Student: How does a nanobody grip a site where greasy helix faces sit beside amides, acidic side chains and exposed loop backbone? The target is an OmpH family outer membrane protein from Bacteroidota, possibly just one domain of it.

Target sequence: MKYYNEKIILSLIIIASSAVAFSQTNTEDVDMIQAAFGKEKKALMSEYVKLDADKKDAFWNLYDQYETERKELGKKRIALINKYAENYTSMDDAKTTELIKEMSKISSDYEKLMSSYFAKLSKAAGAKPAAQFYQMEAYLLSVIRVEIMNNIPFIGELDY

Starting nanobody: QVQLVESGGGLVQAGGSLTLSCVASGRTSSIFVTGWFRQAPGKEREFVAAINWARGRTNYADSVKGRFTISRDDAKNTVYLQMNSLKPEETAVYYCAASRFFLITSRERIYDYWGQGTQVTVSS

Backbone model:
């Protein structure tokens, strides 16, 4: 599974990067790309999480609810990245402070969402499958975040 | 606005090398990606390579990977395309393009600024 996981992770990175690249041109394109991302991520998650047969329906129903909420946070992050690009050359103290507050709020909301669904999944399917969800999700989102951030300049980095 | 000027095109024998240059001028601080496209006679314009200005991330079309190298010189606002082991089918007009988006894309619609192009001819 190591080989399979690496190919899927690379696919998720490409899909996530496409969502950011297309986001200024069409909101419907972002929705379609996020759906493709969610499909690939669920396939990887389903191969990793070990579930008793009688727990599968409850677990995956909650996972799908989680994914609906995560996609909304993903849209907020993409919108913030685009707003930063549009304002990059005109950042004053107020816009800079707002950018950091919005970035911090989105990160906090992601953690709250994952923790909330760990608790729900624990009750529905047990702590170990819920931990497998939480740890795999945190890992995948971190890998994708680093890859996207490697394209984004720091404030002032490109100033002359 | 931003102006892009290509140079370095010309005639080269198959297997040879050329370096293309793209100099940007104007409001260059609003550009985050610079790349190269090419258009052969009678064909659609196609992506060749691009580089991100923030951390130098690159992407290449599969057909040129390992033979072409894109690089930048921040001080000169210049992007270079080193083309090695050139093939006759790579005869085309090569265009420099720049984007106001952070991430590299092969979709030409995302590139906001375009140069006039430079001819590369690879003789067999």
């Amino acid at each position: 599974m190591k080989y399979y996981n690496e190919k899927i992770i690379l696919s998720l990175i490409i899909i996530a990067s496409s969502a950011v690249a297309f986001s200024q041109t069409n909101t419907e394109d972002v929705d379609m790309i996020q759906a493709a991302f969610g499909k690939e991520k669920k396939a990887l998650m389903s191969e990793y999480v070990k579930l008793d047969a009688d727990k599968k329906d409850a677990f995956w129903n909650l996972y799908d609810q989680y994914e609906t909420e995560r996609k909304e946070l993903g849209k907020k992050r993409i919108a913030l990245i685009n707003k930063y690009a549009e304002n990059y050359t005109s950042m004053d103290d107020a816009k800079t402070t707002e950018l950091i507050k919005e970035m911090s709020k989105i990160s906090s909301d992601y953690e709250k969402l994952m923790s909330s669904y760990f608790a729900k999944l624990s009750k529905a399917a047990g702590a170990k499958p819920a931990a497998q969800f939480y740890q795999m999700e945190a890992y995948l989102l971190s890998v994708i975040r680093v890859e996207i951030m490697n394209n984004i300049p720091f404030i002032g980095e490109l100033d002359y | 606005q931003v102006q892009l000027v290509e140079s370095g095109g010309g005639l080269v024998q198959a297997g040879g090398s050329l370096t293309l240059s793209c100099v940007a001028s104007g409001r260059t601080s609003s550009i985050f990606v610079t790349g190269w496209f090419r258009q052969a006679p009678g064909k659609e314009r196609e992506f060749v390579a691009a580089i991100n200005w923030a951390r130098g991330r690159t992407n290449y079309a599969d057909s040129v990977k390992g033979r072409f190298t894109i690089s930048r010189d921040d001080a000169k606002n210049t992007v270079y395309l080193q083309m090695n082991s050139l093939k006759p089918e790579e005869t085309a007009v090569y265009y420099c393009a720049a984007s106001r988006f952070f991430l590299i894309t092969s979709r030409e619609r995302i590139y906001d600024y375009w140069g006039q192009g430079t001819q590369v001819t690879v003789s067999s």

Tutor: It has to cover the nonpolar patches while giving polar groups partners to replace the water they lose. All structures and binding changes here are computational predictions, not observations. Numbering runs sequentially along each chain, without an antibody scheme.

Student: The first trial is W53R, in the binder's CDR2. What happens?

Tutor: It is expected to enhance affinity, and becomes the current lead. Trp53 only grazes target Leu158, whereas arginine lies against it and hydrogen-bonds to its backbone, probably helped by its reach and flexibility. Binder Asn52 also gains a hydrogen bond to target Asn151, while binder Phe32 loses contact with target Pro153.

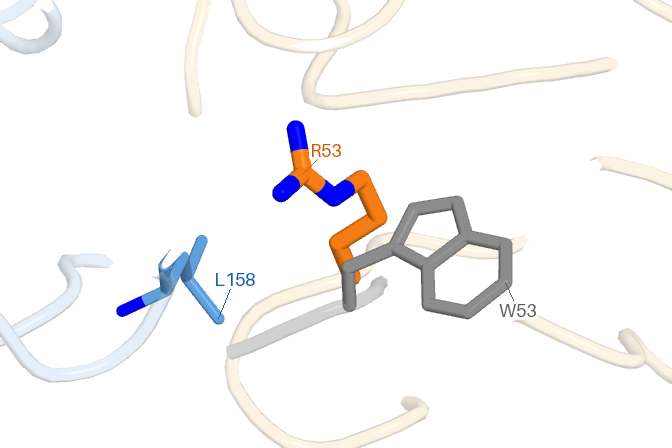
W53R beside target Leu158, with the old side chain gray, the new one orange and target residues blue. Only one of the repeated predictions is pictured each time, with dashes for its possible hydrogen bonds; the text follows the consensus of the predictions, so the two can differ.

Student: What about R109K, in CDR3?

Tutor: Predicted affinity is about the same, so the lead stands. Arg109 just brushes target Thr25, Asn26 and Asp29, and lysine makes no lasting contact, suggesting that little depends on those touches.

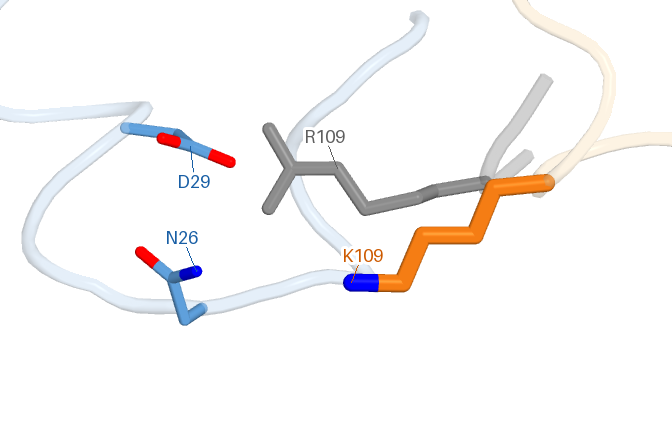
R109K with target Asn26 and Asp29.

Student: And F32W, in CDR1?

Tutor: That is expected to reduce affinity sharply. Phe32 rests against target Tyr88 and Leu158, but the tryptophan variant has no reliably predicted binding arrangement. Its larger ring system may not fit there.

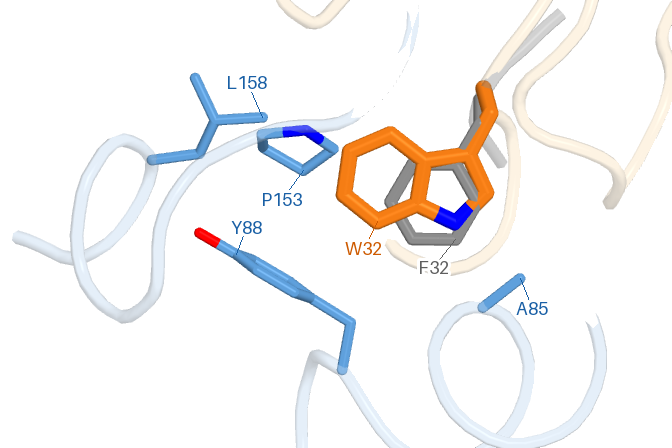
F32W with target Ala85, Tyr88, Pro153 and Leu158.

Student: How does R57D fare in CDR2?

Tutor: A large reduction in affinity is expected. Arg57 forms a salt bridge with target Glu147, and with aspartate the model cannot settle on a placement. Reversing the charge plausibly turns attraction into repulsion.

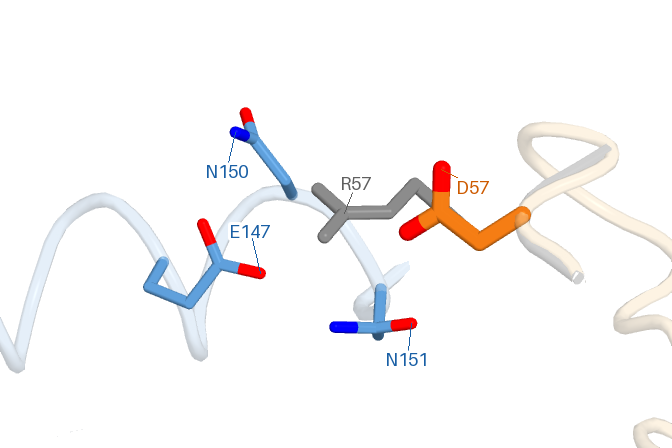
R57D, laid onto the earlier design's pose, with target Glu147, Asn150 and Asn151.

Student: What does F102N do in CDR3?

Tutor: It is expected to reduce affinity greatly. Phe102 nestles among target Ile81, Tyr84, Ala85, Ile152 and Pro153, and no dependable complex emerges with asparagine. A small polar amide is probably a poor filling for this hydrophobic pocket.

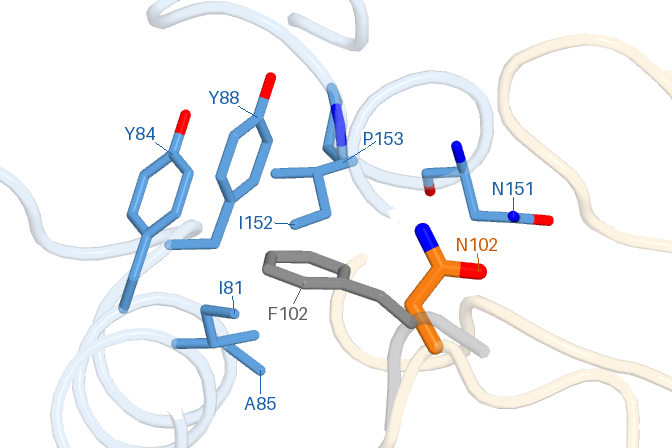
F102N, laid onto the earlier design's pose, with target Ile81, Tyr84, Ala85, Ile152 and Pro153 among the residues shown.

Student: And F102Y, which keeps the ring?

Tutor: This too is expected to reduce affinity sharply, and the binding geometry becomes uncertain. Tyrosine adds only a hydroxyl, which may lack room or a partner in that pocket. Together, the two swaps suggest that the pocket tolerates polar groups poorly.

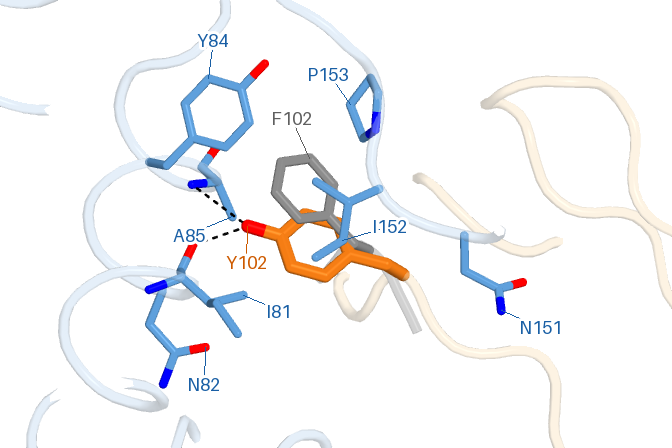
F102Y with target residues including Ile81, Tyr84, Ala85, Ile152 and Pro153.

Student: Back in CDR2, what about R53D?

Tutor: Expect a steep reduction in affinity. Arg53 bonds to the backbone of target Leu158, whereas the aspartate variant cannot be placed with confidence. Aspartate is short, cannot donate that hydrogen bond and may be repelled by nearby target Glu157.

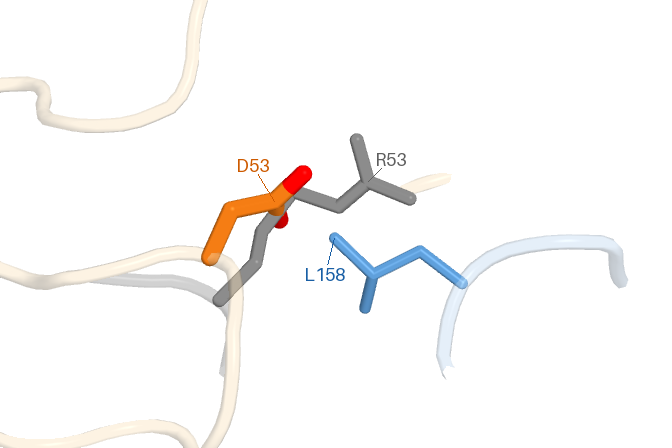
R53D beside target Leu158.

Student: What follows from R55N in the same loop?

Tutor: The swap is expected to reduce affinity by a wide margin. Arg55 hydrogen-bonds to the backbone of target Asn150 and Ile152 and forms a salt bridge with Glu157. Asparagine yields no convincing complex, presumably because it lacks the length and charge to serve those partners.

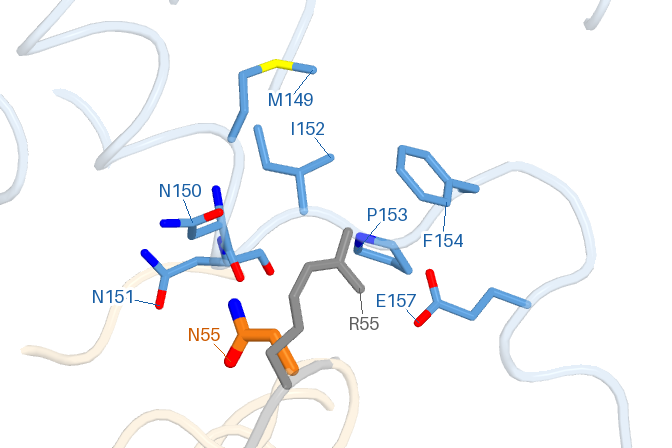
R55N, laid onto the earlier design's pose, with target residues including Asn150, Ile152 and Glu157.

Student: How about R107Y, in CDR3?

Tutor: Affinity is expected to stay much the same, and the lead keeps arginine. Both side chains lean against target Phe22, so a flat guanidinium group and an aromatic ring seem to cover it comparably.

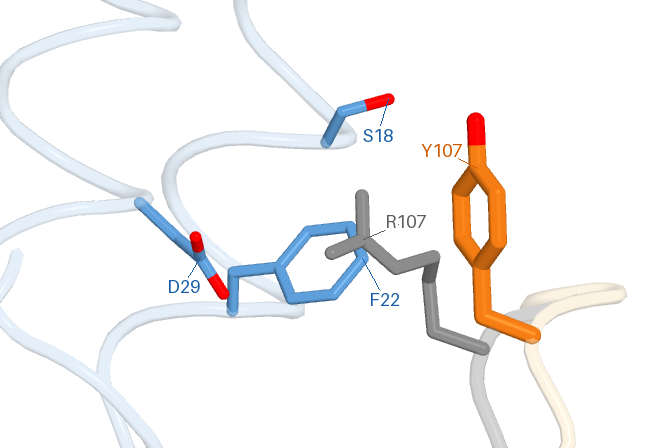
R107Y with target Ser18, Phe22 and Asp29.

Student: And N52E, in CDR2?

Tutor: It is expected to reduce affinity. Asn52 hydrogen-bonds to target Asn151, while glutamate only skims Asn150 and Asn151. Binder Arg55 also loses its bonds to the target backbone, and binder Leu103 its contact with target Ile148. The longer, charged side chain may unsettle its neighbors.

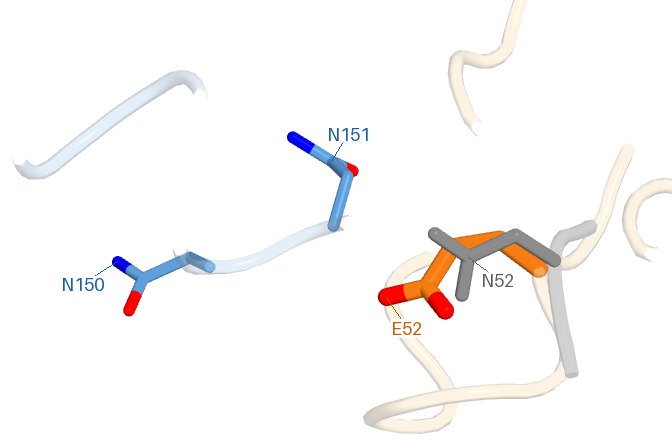
N52E with target Asn150 and Asn151.

Student: What happens with R55F?

Tutor: It is expected to reduce affinity heavily, with no trustworthy docking arrangement. Phenylalanine can make neither Arg55's backbone hydrogen bonds nor its salt bridge to target Glu157. Alongside R55N, this suggests that neither polarity nor bulk alone suffices.

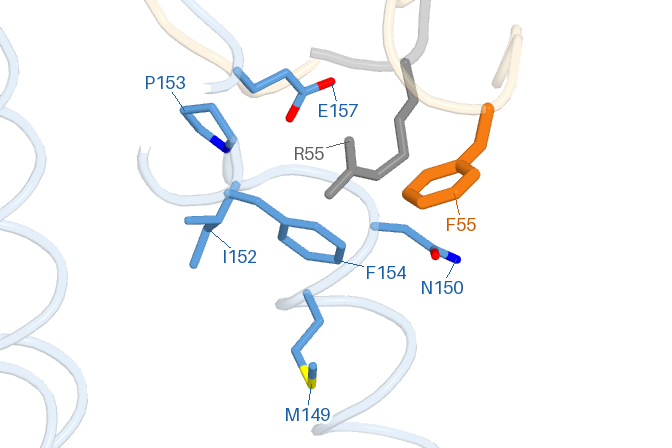
R55F with target residues including Asn150, Ile152, Phe154 and Glu157.

Student: And A54N, next door?

Tutor: Again a large reduction in affinity is expected. Ala54 sits against target Pro153, and with asparagine the nanobody's position is unresolved. There may be room for little more than a methyl group.

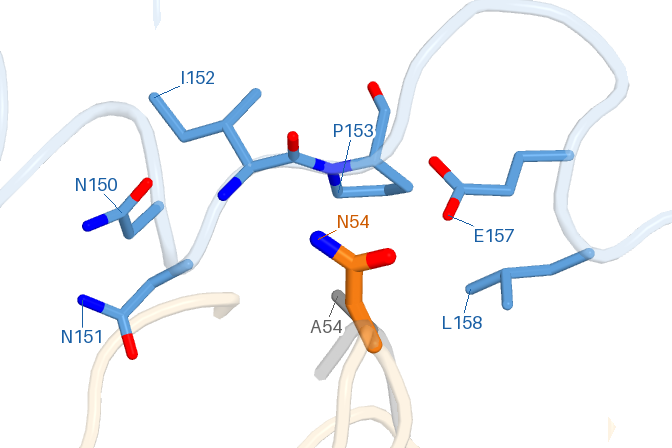
A54N with target residues including Asn151, Ile152 and Pro153.

Student: What does L103F do in CDR3?

Tutor: This swap is expected to enhance affinity, and joins W53R in the current lead. Leucine touches target Ser17, Val20, Ile148 and Asn151. Phenylalanine gives up Ser17, keeps the rest and reaches Ala21 and Ile152, so it probably fills this largely nonpolar space better. Binder Arg55 gains contact with target Phe154 but loses its bond to the backbone of Asn150.

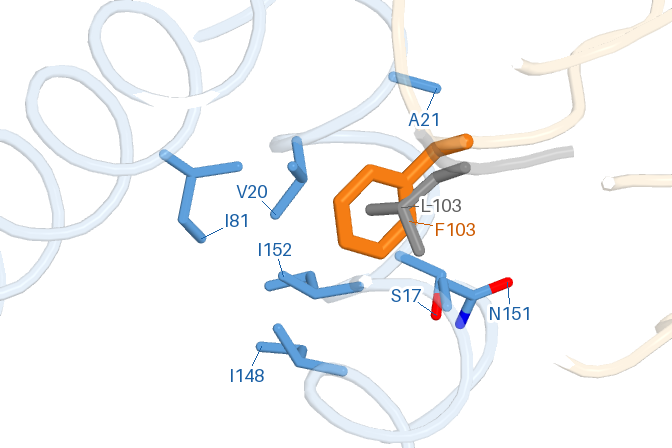
L103F with target residues including Val20, Ala21, Ile148, Asn151 and Ile152.

Student: How does R57F compare with that lead?

Tutor: It is expected to reduce affinity. The ring lies against target Asn150 and Asn151, but the salt bridge to Glu147 is gone. Taken with R57D, this suggests that positive charge suits the position best, a neutral ring less well and negative charge least.

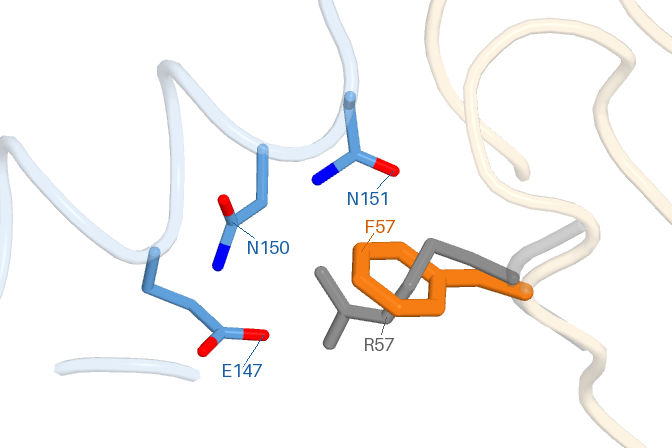
R57F with target Glu147, Asn150 and Asn151.

Student: And S29E, in CDR1?

Tutor: No real change in affinity is expected, so serine stays. Glutamate meets target Thr89 more fully than serine does, and binder Arg57 gains contact with target Asn150. The contacts don't explain why this brings no benefit.

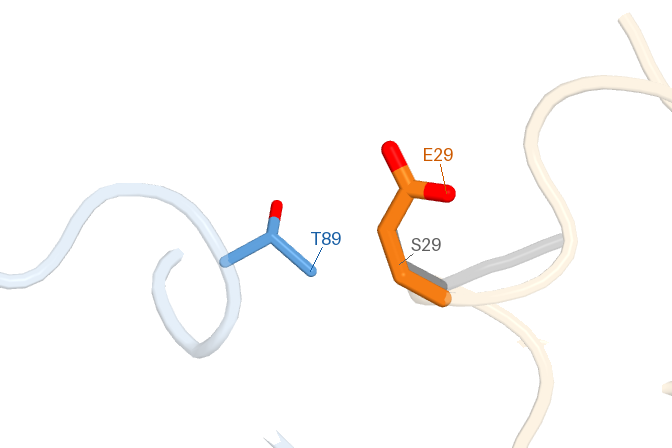
S29E beside target Thr89.

Student: What about I110Q, in CDR3?

Tutor: It is expected to enhance affinity, and is carried forward. Isoleucine touches target Phe22 and Thr25. Glutamine keeps Thr25 and hydrogen-bonds to the backbone of Ala21, which isoleucine's side chain cannot do and which may explain the gain. Binder Phe101 also picks up target Ile81 and Ala85, and binder Arg57 picks up Asn150, although binder Asn52 loses its bond to target Asn151.

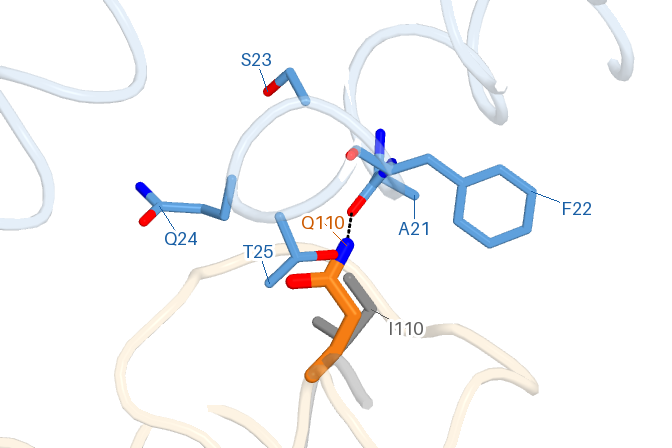
I110Q with target Ala21, Phe22, Ser23, Gln24 and Thr25.

Student: Which design is best overall?

Tutor: The one carrying W53R+L103F+I110Q. It is expected to enhance affinity greatly over the start, though its modelled interface is only moderately certain.

Final nanobody: QVQLVESGGGLVQAGGSLTLSCVASGRTSSIFVTGWFRQAPGKEREFVAAINRARGRTNYADSVKGRFTISRDDAKNTVYLQMNSLKPEETAVYYCAASRFFFITSRERQYDYWGQGTQVTVSS

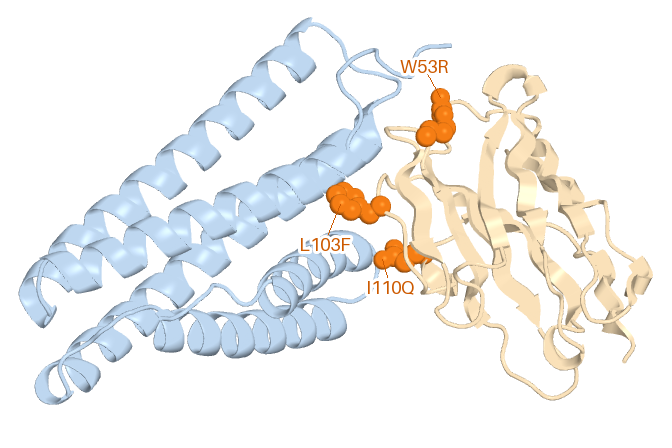
The final complex, with the target pale blue, the binder pale orange and the side chains that differ from the start as orange spheres.

Student: So what does this target want from a binder?

Tutor: The predictions favor a hydrophobic center ringed by hydrogen-bond donors. Binder Phe102 fills the pocket around target Tyr84, Ala85, Ile152 and Pro153, Phe103 covers Val20, Ala21 and Ile148, and Phe32 meets Tyr88 and Leu158. Binder Phe101 adds contact, though no swap tests it.

In CDR2, they favor arginines at 55 and 57 for target Glu157 and Glu147, a small alanine at 54, and asparagine over glutamate at 52. Binder Arg53, Arg55 and Gln110 bond to the target backbone at Leu158, Ile152 and Ala21, respectively. Binder positions 29, 107 and 109 tolerate the swaps tried.

The predictions argue against acidic side chains at binder positions 52, 53 and 57, polar groups at 102, extra bulk at 32 or 54, and giving up the positive charge at 55 or 57.